Our target was a Caenorhabditis NADH-rubredoxin oxidoreductase C-terminal domain-containing protein, possibly just one domain of it: MLSHAEQVVLLGDYKPERQEKGSWRIVERIVDDEQYVRCVVVEHKVVGAMLIGETDLEETMENLILNKTNIAHVEEVFLDPDVDIDDYFD

We started from this antibody Fv, numbered sequentially along each chain: VH: QVQLQQSGPGLVKPSQTLSLTCTVAGGSISSNRDYLSWIRQPAGKGLEWIGRIFSSGSAAYNPSLKSRVTISVDTSKNQFSLRLSSVTAEDTAVYYCARHLVFLIYGDGDNFVWGKGTTVTVSS VL: AIRMTQSPSSLSASVGDRVTITCQASQDIYDLLNWYQQKPGKAPKLLIYVTSILLTGVPSRFSGSGFGTDFTFTISSLQPEDIATYYCQQHFYRPWTFGQGTKLEIK

The two are predicted to dock like this:
């Protein structure tokens, strides 16, 4: 995945650890040797994130977590490698 | 329920190109962000990742095989394929295709599916 | 490439026993480690994603833990259908690499 990780940023409840109740999801972005992004989503809100590489997503993810932003409308696509996530959030 | 159906020859002569195809059944790669992979396993040995392709066409390969391998996807046919050129006896293995969804909904086994495997023998 | 070393390479246990398999990565892979079960003549089946997430339909007797370089896979009470070879696999660095496998047999 990465040939040399320049940084790892861990935000909020970033480990997927919810029990058998099944109320959480994981959304991932994988860009070859450049980036890995993983979000833990509970009730359509990002509760934690792992960011590896130069993603430029640290502030965006922190704000999603702190503001408890509902992402239901974009949950399936917002980490798509071909999509600029900032287009969905101002 | 999503399944992967593999096809391709089981016997290939040295120096030829191995060509395998994997078809997604019970789902579609045109509507999802699929992470589509090929893995091989020589008899009695461990698993070796060959490479992967996103449904968008972006591919990455194991550096040990990169000069000889091409992975491609055809979303209109719901298929992805492996080409491995200039094969030798060392390429004899069971070849698996696999699908991992980029967007993962918790714990759904259909998000992580392997084909049944194709035994490929490289022999004169 | 990141080397993944499993221990033990094989083991035999009785039905009902607690079984533990370990996996060590040659460098920090955080929690990006999967566990697979492969029964004879079959493709590998993913049981555990990112160290500890059991996939739907995987019995609760299976569990995983770890972070960094040292990881553990546990079957709390071994069942006859658990006869298989088990593989850890890292997906932190390309190429993705597998452990050499642990062959589990019933006494």
């Amino acid at each position: 995945m990465l040939s040399h990780a320049e940084q790892v940023v861990l935000l909020g409840d970033y480990k997927p650890e919810r029990q058998e109740k099944g109320s959480w999801r994981i959304v991932e972005r994988i860009v070859d040797d450049e980036q890995y992004v993983r979000c833990v989503v509970v009730e359509h809100k990002v509760v934690g994130a792992m960011l590896i590489g130069e993603t430029d997503l640290e502030e965006t993810m922190e704000n999603l977590i702190l503001n408890k932003t509902n992402i239901a409308h974009v949950e399936e696509v917002f980490l798509d490698p071909d999509v600029d996530i900032d287009d969905y959030f101002d | 329920q999503v399944q992967l159906q593999q096809s391709g020859p089981g016997l290939v002569k040295p120096s030829q190109t191995l060509s395998l195809t994997c078809t997604v059944a019970g789902g579609s790669i045109s509507s999802n962000r699929d992470y589509l992979s090929w893995i091989r396993q020589p008899a009695g040995k461990g698993l070796e990742w060959i490479g992967r392709i996103f449904s968008s066409g972006s591919a990455a390969y194991n550096p040990s095989l990169k000069s000889r391998v091409t992975i491609s996807v055809d979303t209109s046919k719901n298929q992805f394929s492996l080409r491995l050129s200039s094969v030798t006896a060392e390429d004899t293995a069971v070849y698996y295709c696999a699908r991992h969804l980029v967007f993962l909904i918790y714990g759904d086994g259909d998000n992580f599916v392997w084909g049944k495997g194709t035994t490929v023998t490289v022999s004169s | 490439a990141i080397r993944m070393t499993q221990s033990p390479s094989s083991l035999s246990a009785s039905v009902g026993d607690r079984v533990t398999i370990t996996c060590q990565a040659s460098q920090d892979i955080y929690d990006l480690l999967n566990w697979y079960q492969q029964k004879p003549g079959k493709a590998p089946k993913l049981l555990i994603y990112v160290t500890s997430i059991l996939l739907t339909g995987v019995p609760s007797r299976f569990s995983g833990s770890g972070f960094g370089t040292d990881f553990t896979f546990t079957i709390s009470s071994l069942q006859p259908e658990d006869i298989a070879t088990y593989y850890c696999q890292q997906h932190f660095y390309r190429p993705w690499t597998f452990g050499q496998g642990t062959k589990l047999e019933i006494k």

The site centred on the target's strand from Arg25 to Val31 and the acidic Asp32 and Asp33 beyond it. Heavy CDR-H3 made backbone hydrogen bonds with that strand, while the light chain reached target Pro16, Tyr36, Arg38 and Ile52. Antibody residues are called heavy or light throughout, and the rest belong to the target. All structures and binding outcomes here were computational predictions from a model of the interface, and none was measured.

In the first round, the model suggested that light R94L, in CDR-L3, left affinity about where it was. The arginine had formed a salt bridge with target Asp33, whereas leucine lay against Leu2 and bonded to its backbone. One set of contacts may have paid for the other. We kept the starting sequence as the parent.

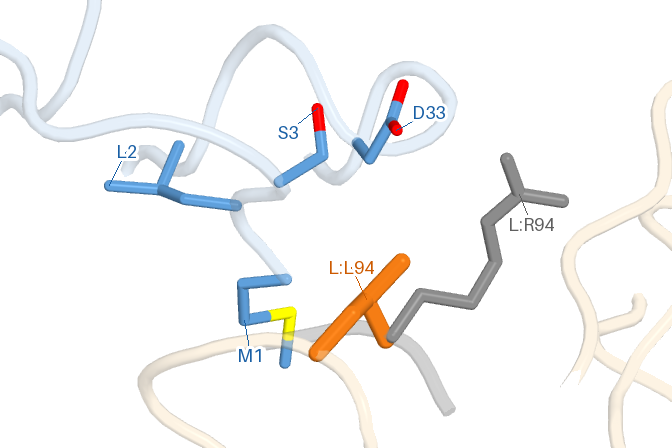
Light R94L near target Leu2 and Asp33, with the old side chain gray, the new one orange and the target's residues blue. Dashes in these pictures mark polar contacts in a single prediction; a bond that most other predictions lack is treated as absent in the text.

When heavy Y106D and light Y93F were introduced together, the predicted complex was tighter. In CDR-H3, the tyrosine had rested on target Gly22 and Trp24, while aspartate only grazed Trp24. The light-chain mutation traded packing on Ser3 for a faint touch on Asp33, and neighbouring light Phe92 picked up Glu34. These contacts hardly explained the gain, and neither mutation could be credited alone. The pair became the parent sequence.

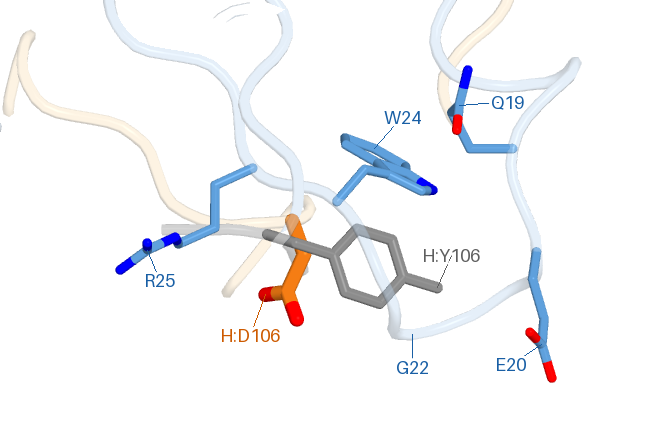
Heavy Y106D beside target Gly22, Trp24 and Arg25.

What heavy Y35H with heavy D106S did to predicted binding was reduce it. Histidine lost the tyrosine's faint CDR-H1 contact with target Asp32, and serine brushed Arg25 instead of Trp24. The antibody shifted, gaining hydrogen bonds to Asp32 and Asp82 but losing packing on Val27, Met50 and Ile52. That hydrophobic contact may have been worth more. We kept neither mutation.

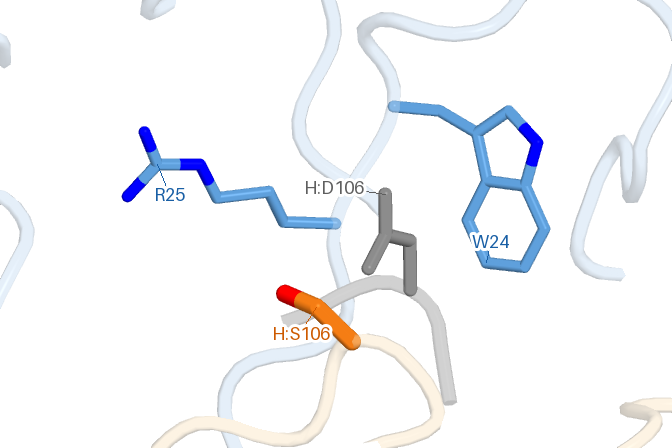
Heavy D106S near target Trp24 and Arg25.

Next came light V50D with light R94Y, which the model suggested left affinity far lower. The CDR-L2 valine had skimmed target Tyr36 and Arg38, and in this parent the arginine bridged to Asp32 and Asp33. Neither replacement held a steady contact. The pose moved, and heavy Leu104 lost its backbone bond to Ile26. A charge at the valine's position may have been costly, though the mutations were not separated. The parent stayed.

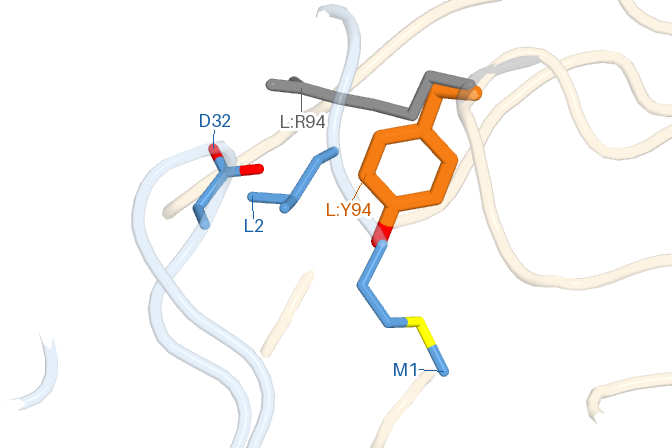
Light R94Y with target Met1, Leu2 and Asp32, the old binder laid onto the new pose.

With light I53F introduced, the modelled complex was weaker, and we retained isoleucine. This CDR-L2 residue had sat against target Pro16, and phenylalanine reached both Pro16 and Trp24. The added contact left the loss unexplained, although a compact, branched side chain may simply have fitted better.

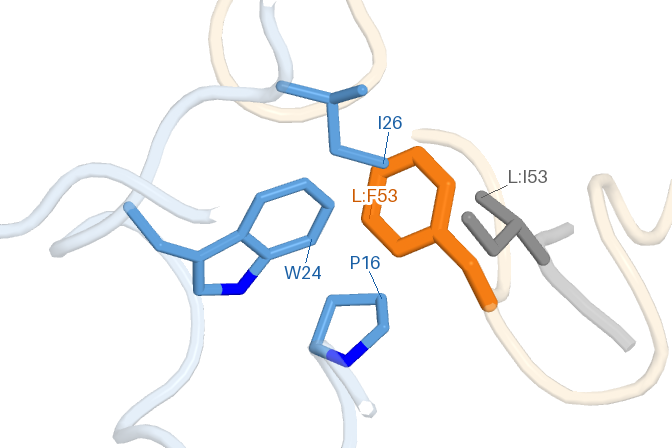
Light I53F among target Pro16, Trp24 and Ile26.

The effect of light I53N with light F92M was to reduce predicted binding. Asparagine met target Trp24 in place of Pro16. The CDR-L3 phenylalanine had lain along the stretch from Asp32 to Tyr36, but in the shifted pose methionine contacted Leu2 and Ile52. Losing the ring's broad footprint was a plausible cost, as was making the isoleucine polar. Both were dropped.

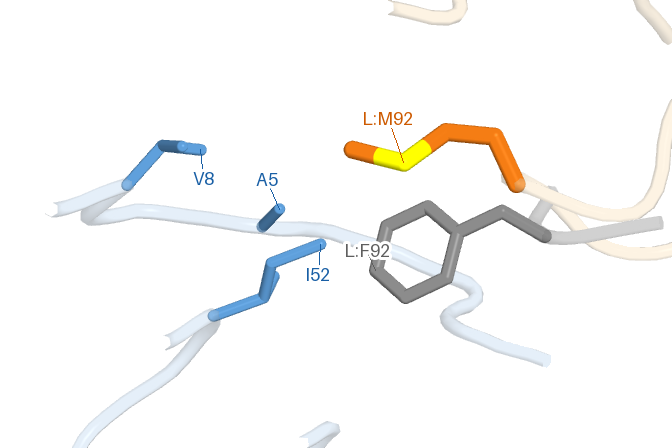
Light F92M with target Ala5, Val8 and Ile52, the old binder laid onto the new pose.

The model suggested that heavy L104Q left affinity essentially unchanged. Glutamine gave up leucine's packing on target Ile26 but preserved the backbone hydrogen bond, so the main chain seemed to matter more here. We stayed with leucine.

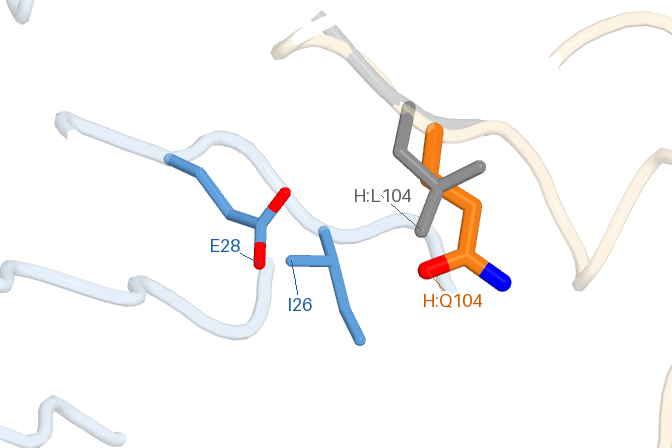
Heavy L104Q beside target Ile26 and Glu28.

When heavy F103K and light F93H went in, the predicted complex was weaker. The heavy-chain ring had covered target Val27, Glu75 and Glu76, whereas lysine only brushed Glu28, forming no salt bridge despite the nearby acids. Histidine exchanged a faint Asp33 contact for a hydrogen bond to Glu6. The pose shifted and the backbone bond to Ile26 went, which may have contributed. Neither was kept.

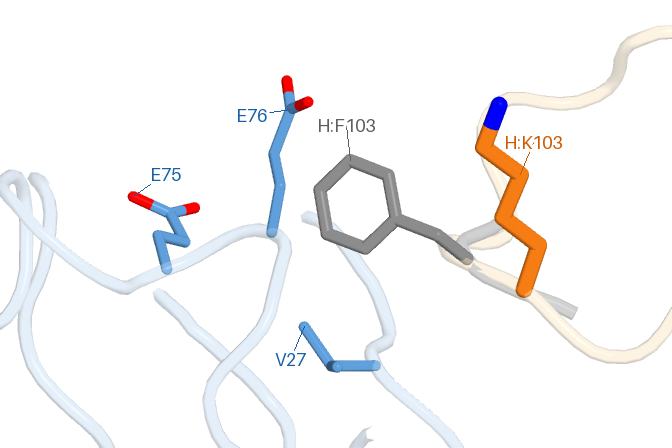
Heavy F103K near target Val27, Glu75 and Glu76.

What heavy R52K with heavy L104R did to computed binding was lower it. Lysine preserved the CDR-H2 salt bridge to target Asp32. The new arginine traded leucine's hold on Ile26 for a salt bridge with Glu76, but also lay against Arg25. Repulsion between like charges and the lost backbone bond were likely suspects, and we kept the parent.

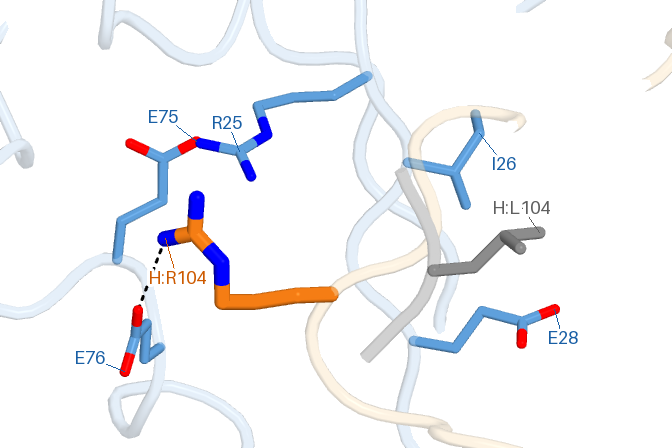
Heavy L104R among target Arg25, Ile26 and Glu76.

For light Y30R, in CDR-L1, the model suggested much lower affinity. Like tyrosine, arginine contacted target Val8 and Ile52, and it added a hydrogen bond to the Glu6 backbone. But light Asp31 and light Phe67 lost Met50, and light Phe92 lost packing on Asp33. A flexible, charged side chain probably suited this hydrophobic patch poorly. Tyrosine stayed.

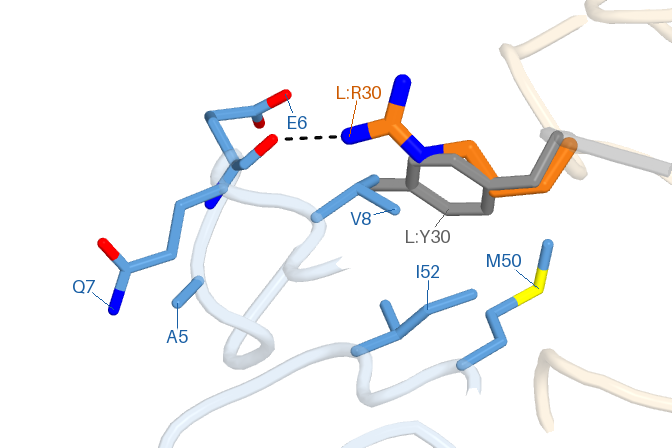
Light Y30R near target Glu6, Val8, Met50 and Ile52.

With light D31N and light L32K introduced, the predicted complex was far weaker, and the model could not place the antibody reliably. In the parent, which we kept, the aspartate paired with target Arg38 and touched Met50, while leucine rested on Tyr36. Removing a negative charge and adding a positive one near Arg38 may have been the trouble, but there were no trustworthy new contacts to check.

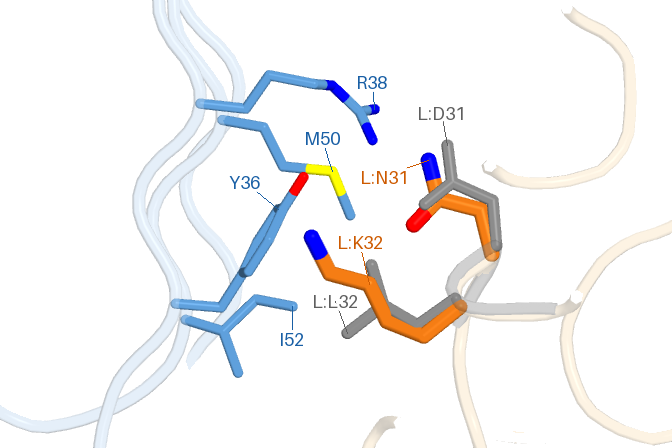
Light D31N and L32K near target Tyr36, Arg38 and Met50, the variant laid onto the earlier design's pose.

What heavy D106M did to predicted binding was reduce it. Where aspartate had only grazed target Trp24, methionine packed against Trp24 and Arg25 and bonded to the Ile26 backbone. Heavy Leu104 lost its own bond there, and the shifted light chain lost packing on Met50 and Ile52. The local gain apparently came at the expense of the wider fit, so aspartate remained.

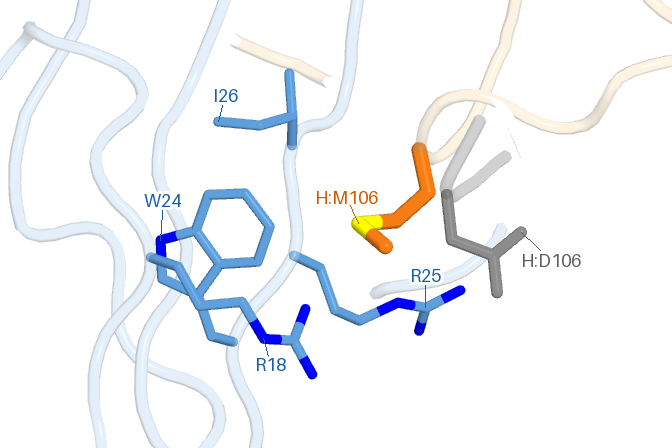
Heavy D106M with target Trp24, Arg25 and Ile26, the old binder laid onto the new pose.

The model suggested that heavy F103Y left affinity higher than before. Tyrosine retained the ring's contacts with target Val27, Glu75 and Glu76, and added packing on Arg25 and a hydrogen bond to Glu75. Heavy Asp106 also gained hydrogen bonds to Trp24 and the Gly22 backbone. A hydroxyl suits such a charged rim, and these additions may have helped. This became the parent sequence.

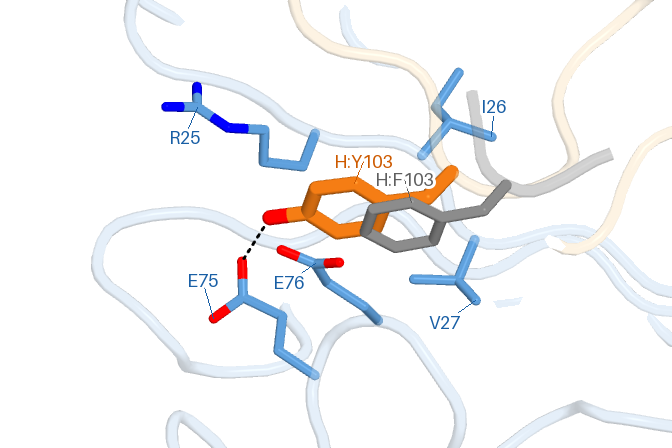
Heavy F103Y among target Arg25, Val27, Glu75 and Glu76.

When heavy Y103G was introduced, the modelled complex was about as tight as the parent. The ring's contacts vanished, as did the heavy Val102 and Leu104 backbone bonds. Glycine instead bonded to the backbone of target Glu28, and heavy Tyr35 engaged Asp32. That rearrangement may have compensated, so the ring was apparently not indispensable. We kept tyrosine.

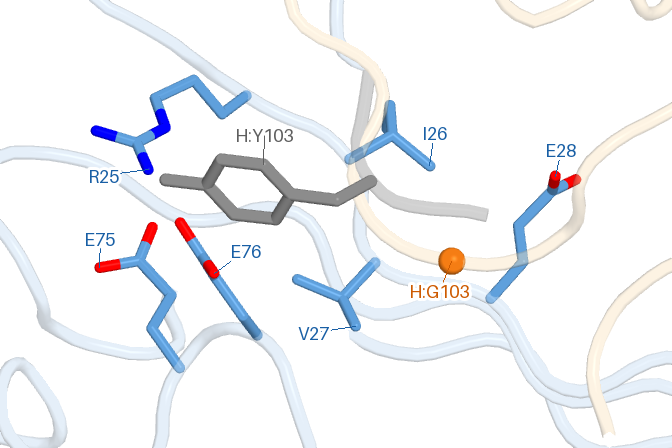
Heavy Y103G near target Val27, Glu28 and Glu75.

What light R94K did to predicted binding was essentially nothing. Lysine reproduced arginine's packing on target Asp32 and Asp33, along with the salt bridge and backbone bond to Asp33, as one might expect of another long, positive side chain. The parent was unchanged.

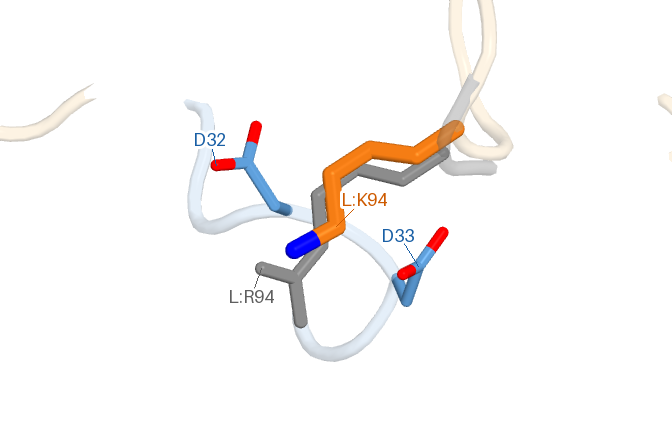
Light R94K beside target Asp32 and Asp33.

The model suggested that heavy R33H with light R94N left affinity much where it was. In CDR-H1, histidine swapped a salt bridge with target Asp80 for packing and a hydrogen bond at Glu76. Asparagine retained only the backbone bond to Asp33. Both salt bridges therefore looked dispensable, perhaps because the new contacts offset them. We carried neither mutation forward.

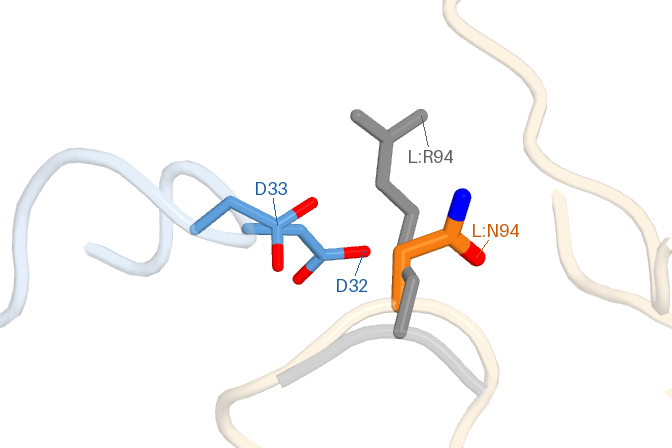
Light R94N beside target Asp32 and Asp33.

With heavy L104I and light S52A introduced, the predicted complex was scarcely different. Isoleucine matched leucine's packing and backbone bond at target Ile26. Alanine lost serine's CDR-L2 hydrogen bonds to Lys15 and Glu17, only brushing the latter, while heavy Tyr103 gained one to Arg25. The serine's bonds seemed replaceable, and the parent stood.

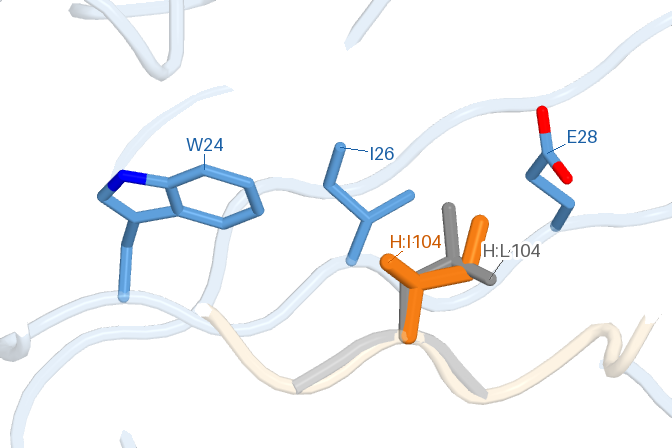
Heavy L104I near target Trp24, Ile26 and Glu28.

The best design overall carried heavy F103Y, heavy Y106D and light Y93F. It was predicted to bind far better than the start, with a confidently modelled interface: VH: QVQLQQSGPGLVKPSQTLSLTCTVAGGSISSNRDYLSWIRQPAGKGLEWIGRIFSSGSAAYNPSLKSRVTISVDTSKNQFSLRLSSVTAEDTAVYYCARHLVYLIDGDGDNFVWGKGTTVTVSS VL: AIRMTQSPSSLSASVGDRVTITCQASQDIYDLLNWYQQKPGKAPKLLIYVTSILLTGVPSRFSGSGFGTDFTFTISSLQPEDIATYYCQQHFFRPWTFGQGTKLEIK

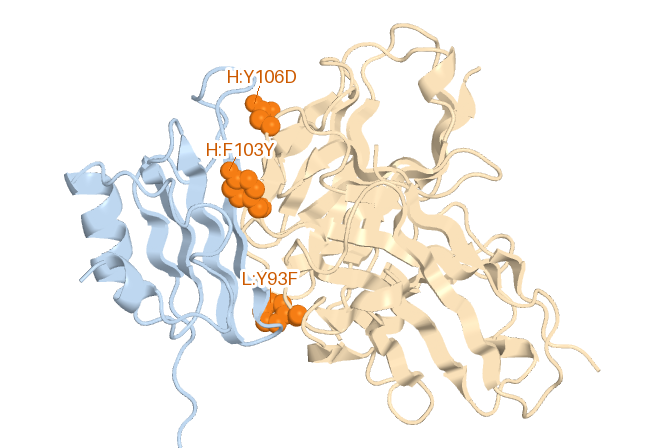
The final complex, with the target pale blue, the binder pale orange and the side chains that differ from the start as orange spheres.

So what did this target want? The predictions favored a CDR-H3 paired along its exposed strand, with heavy Val102 and Leu104 bonding to the backbones of Glu28 and Ile26. Heavy position 104 accepted leucine, isoleucine or glutamine. At heavy 103, tyrosine beat phenylalanine, though glycine offered a comparable alternative. At heavy 106, beside Trp24, small, acidic aspartate beat methionine.

On the light chain, the predictions favored tyrosine at 30 against Val8 and Ile52, and compact isoleucine at 53 against Pro16. Paired mutations also argued for keeping light Asp31 by Arg38, light Leu32 on Tyr36 and light Phe92 along the stretch from Asp33 to Tyr36. Light position 94 was more forgiving, taking leucine, lysine or asparagine in the settings tried.

The predictions argued against positive charge on the hydrophobic patch and, less certainly, next to target Arg25 or Arg38. They also discouraged buying a local contact at the price of the overall pose, since the variants that lost packing on target Met50 were all predicted to bind more weakly.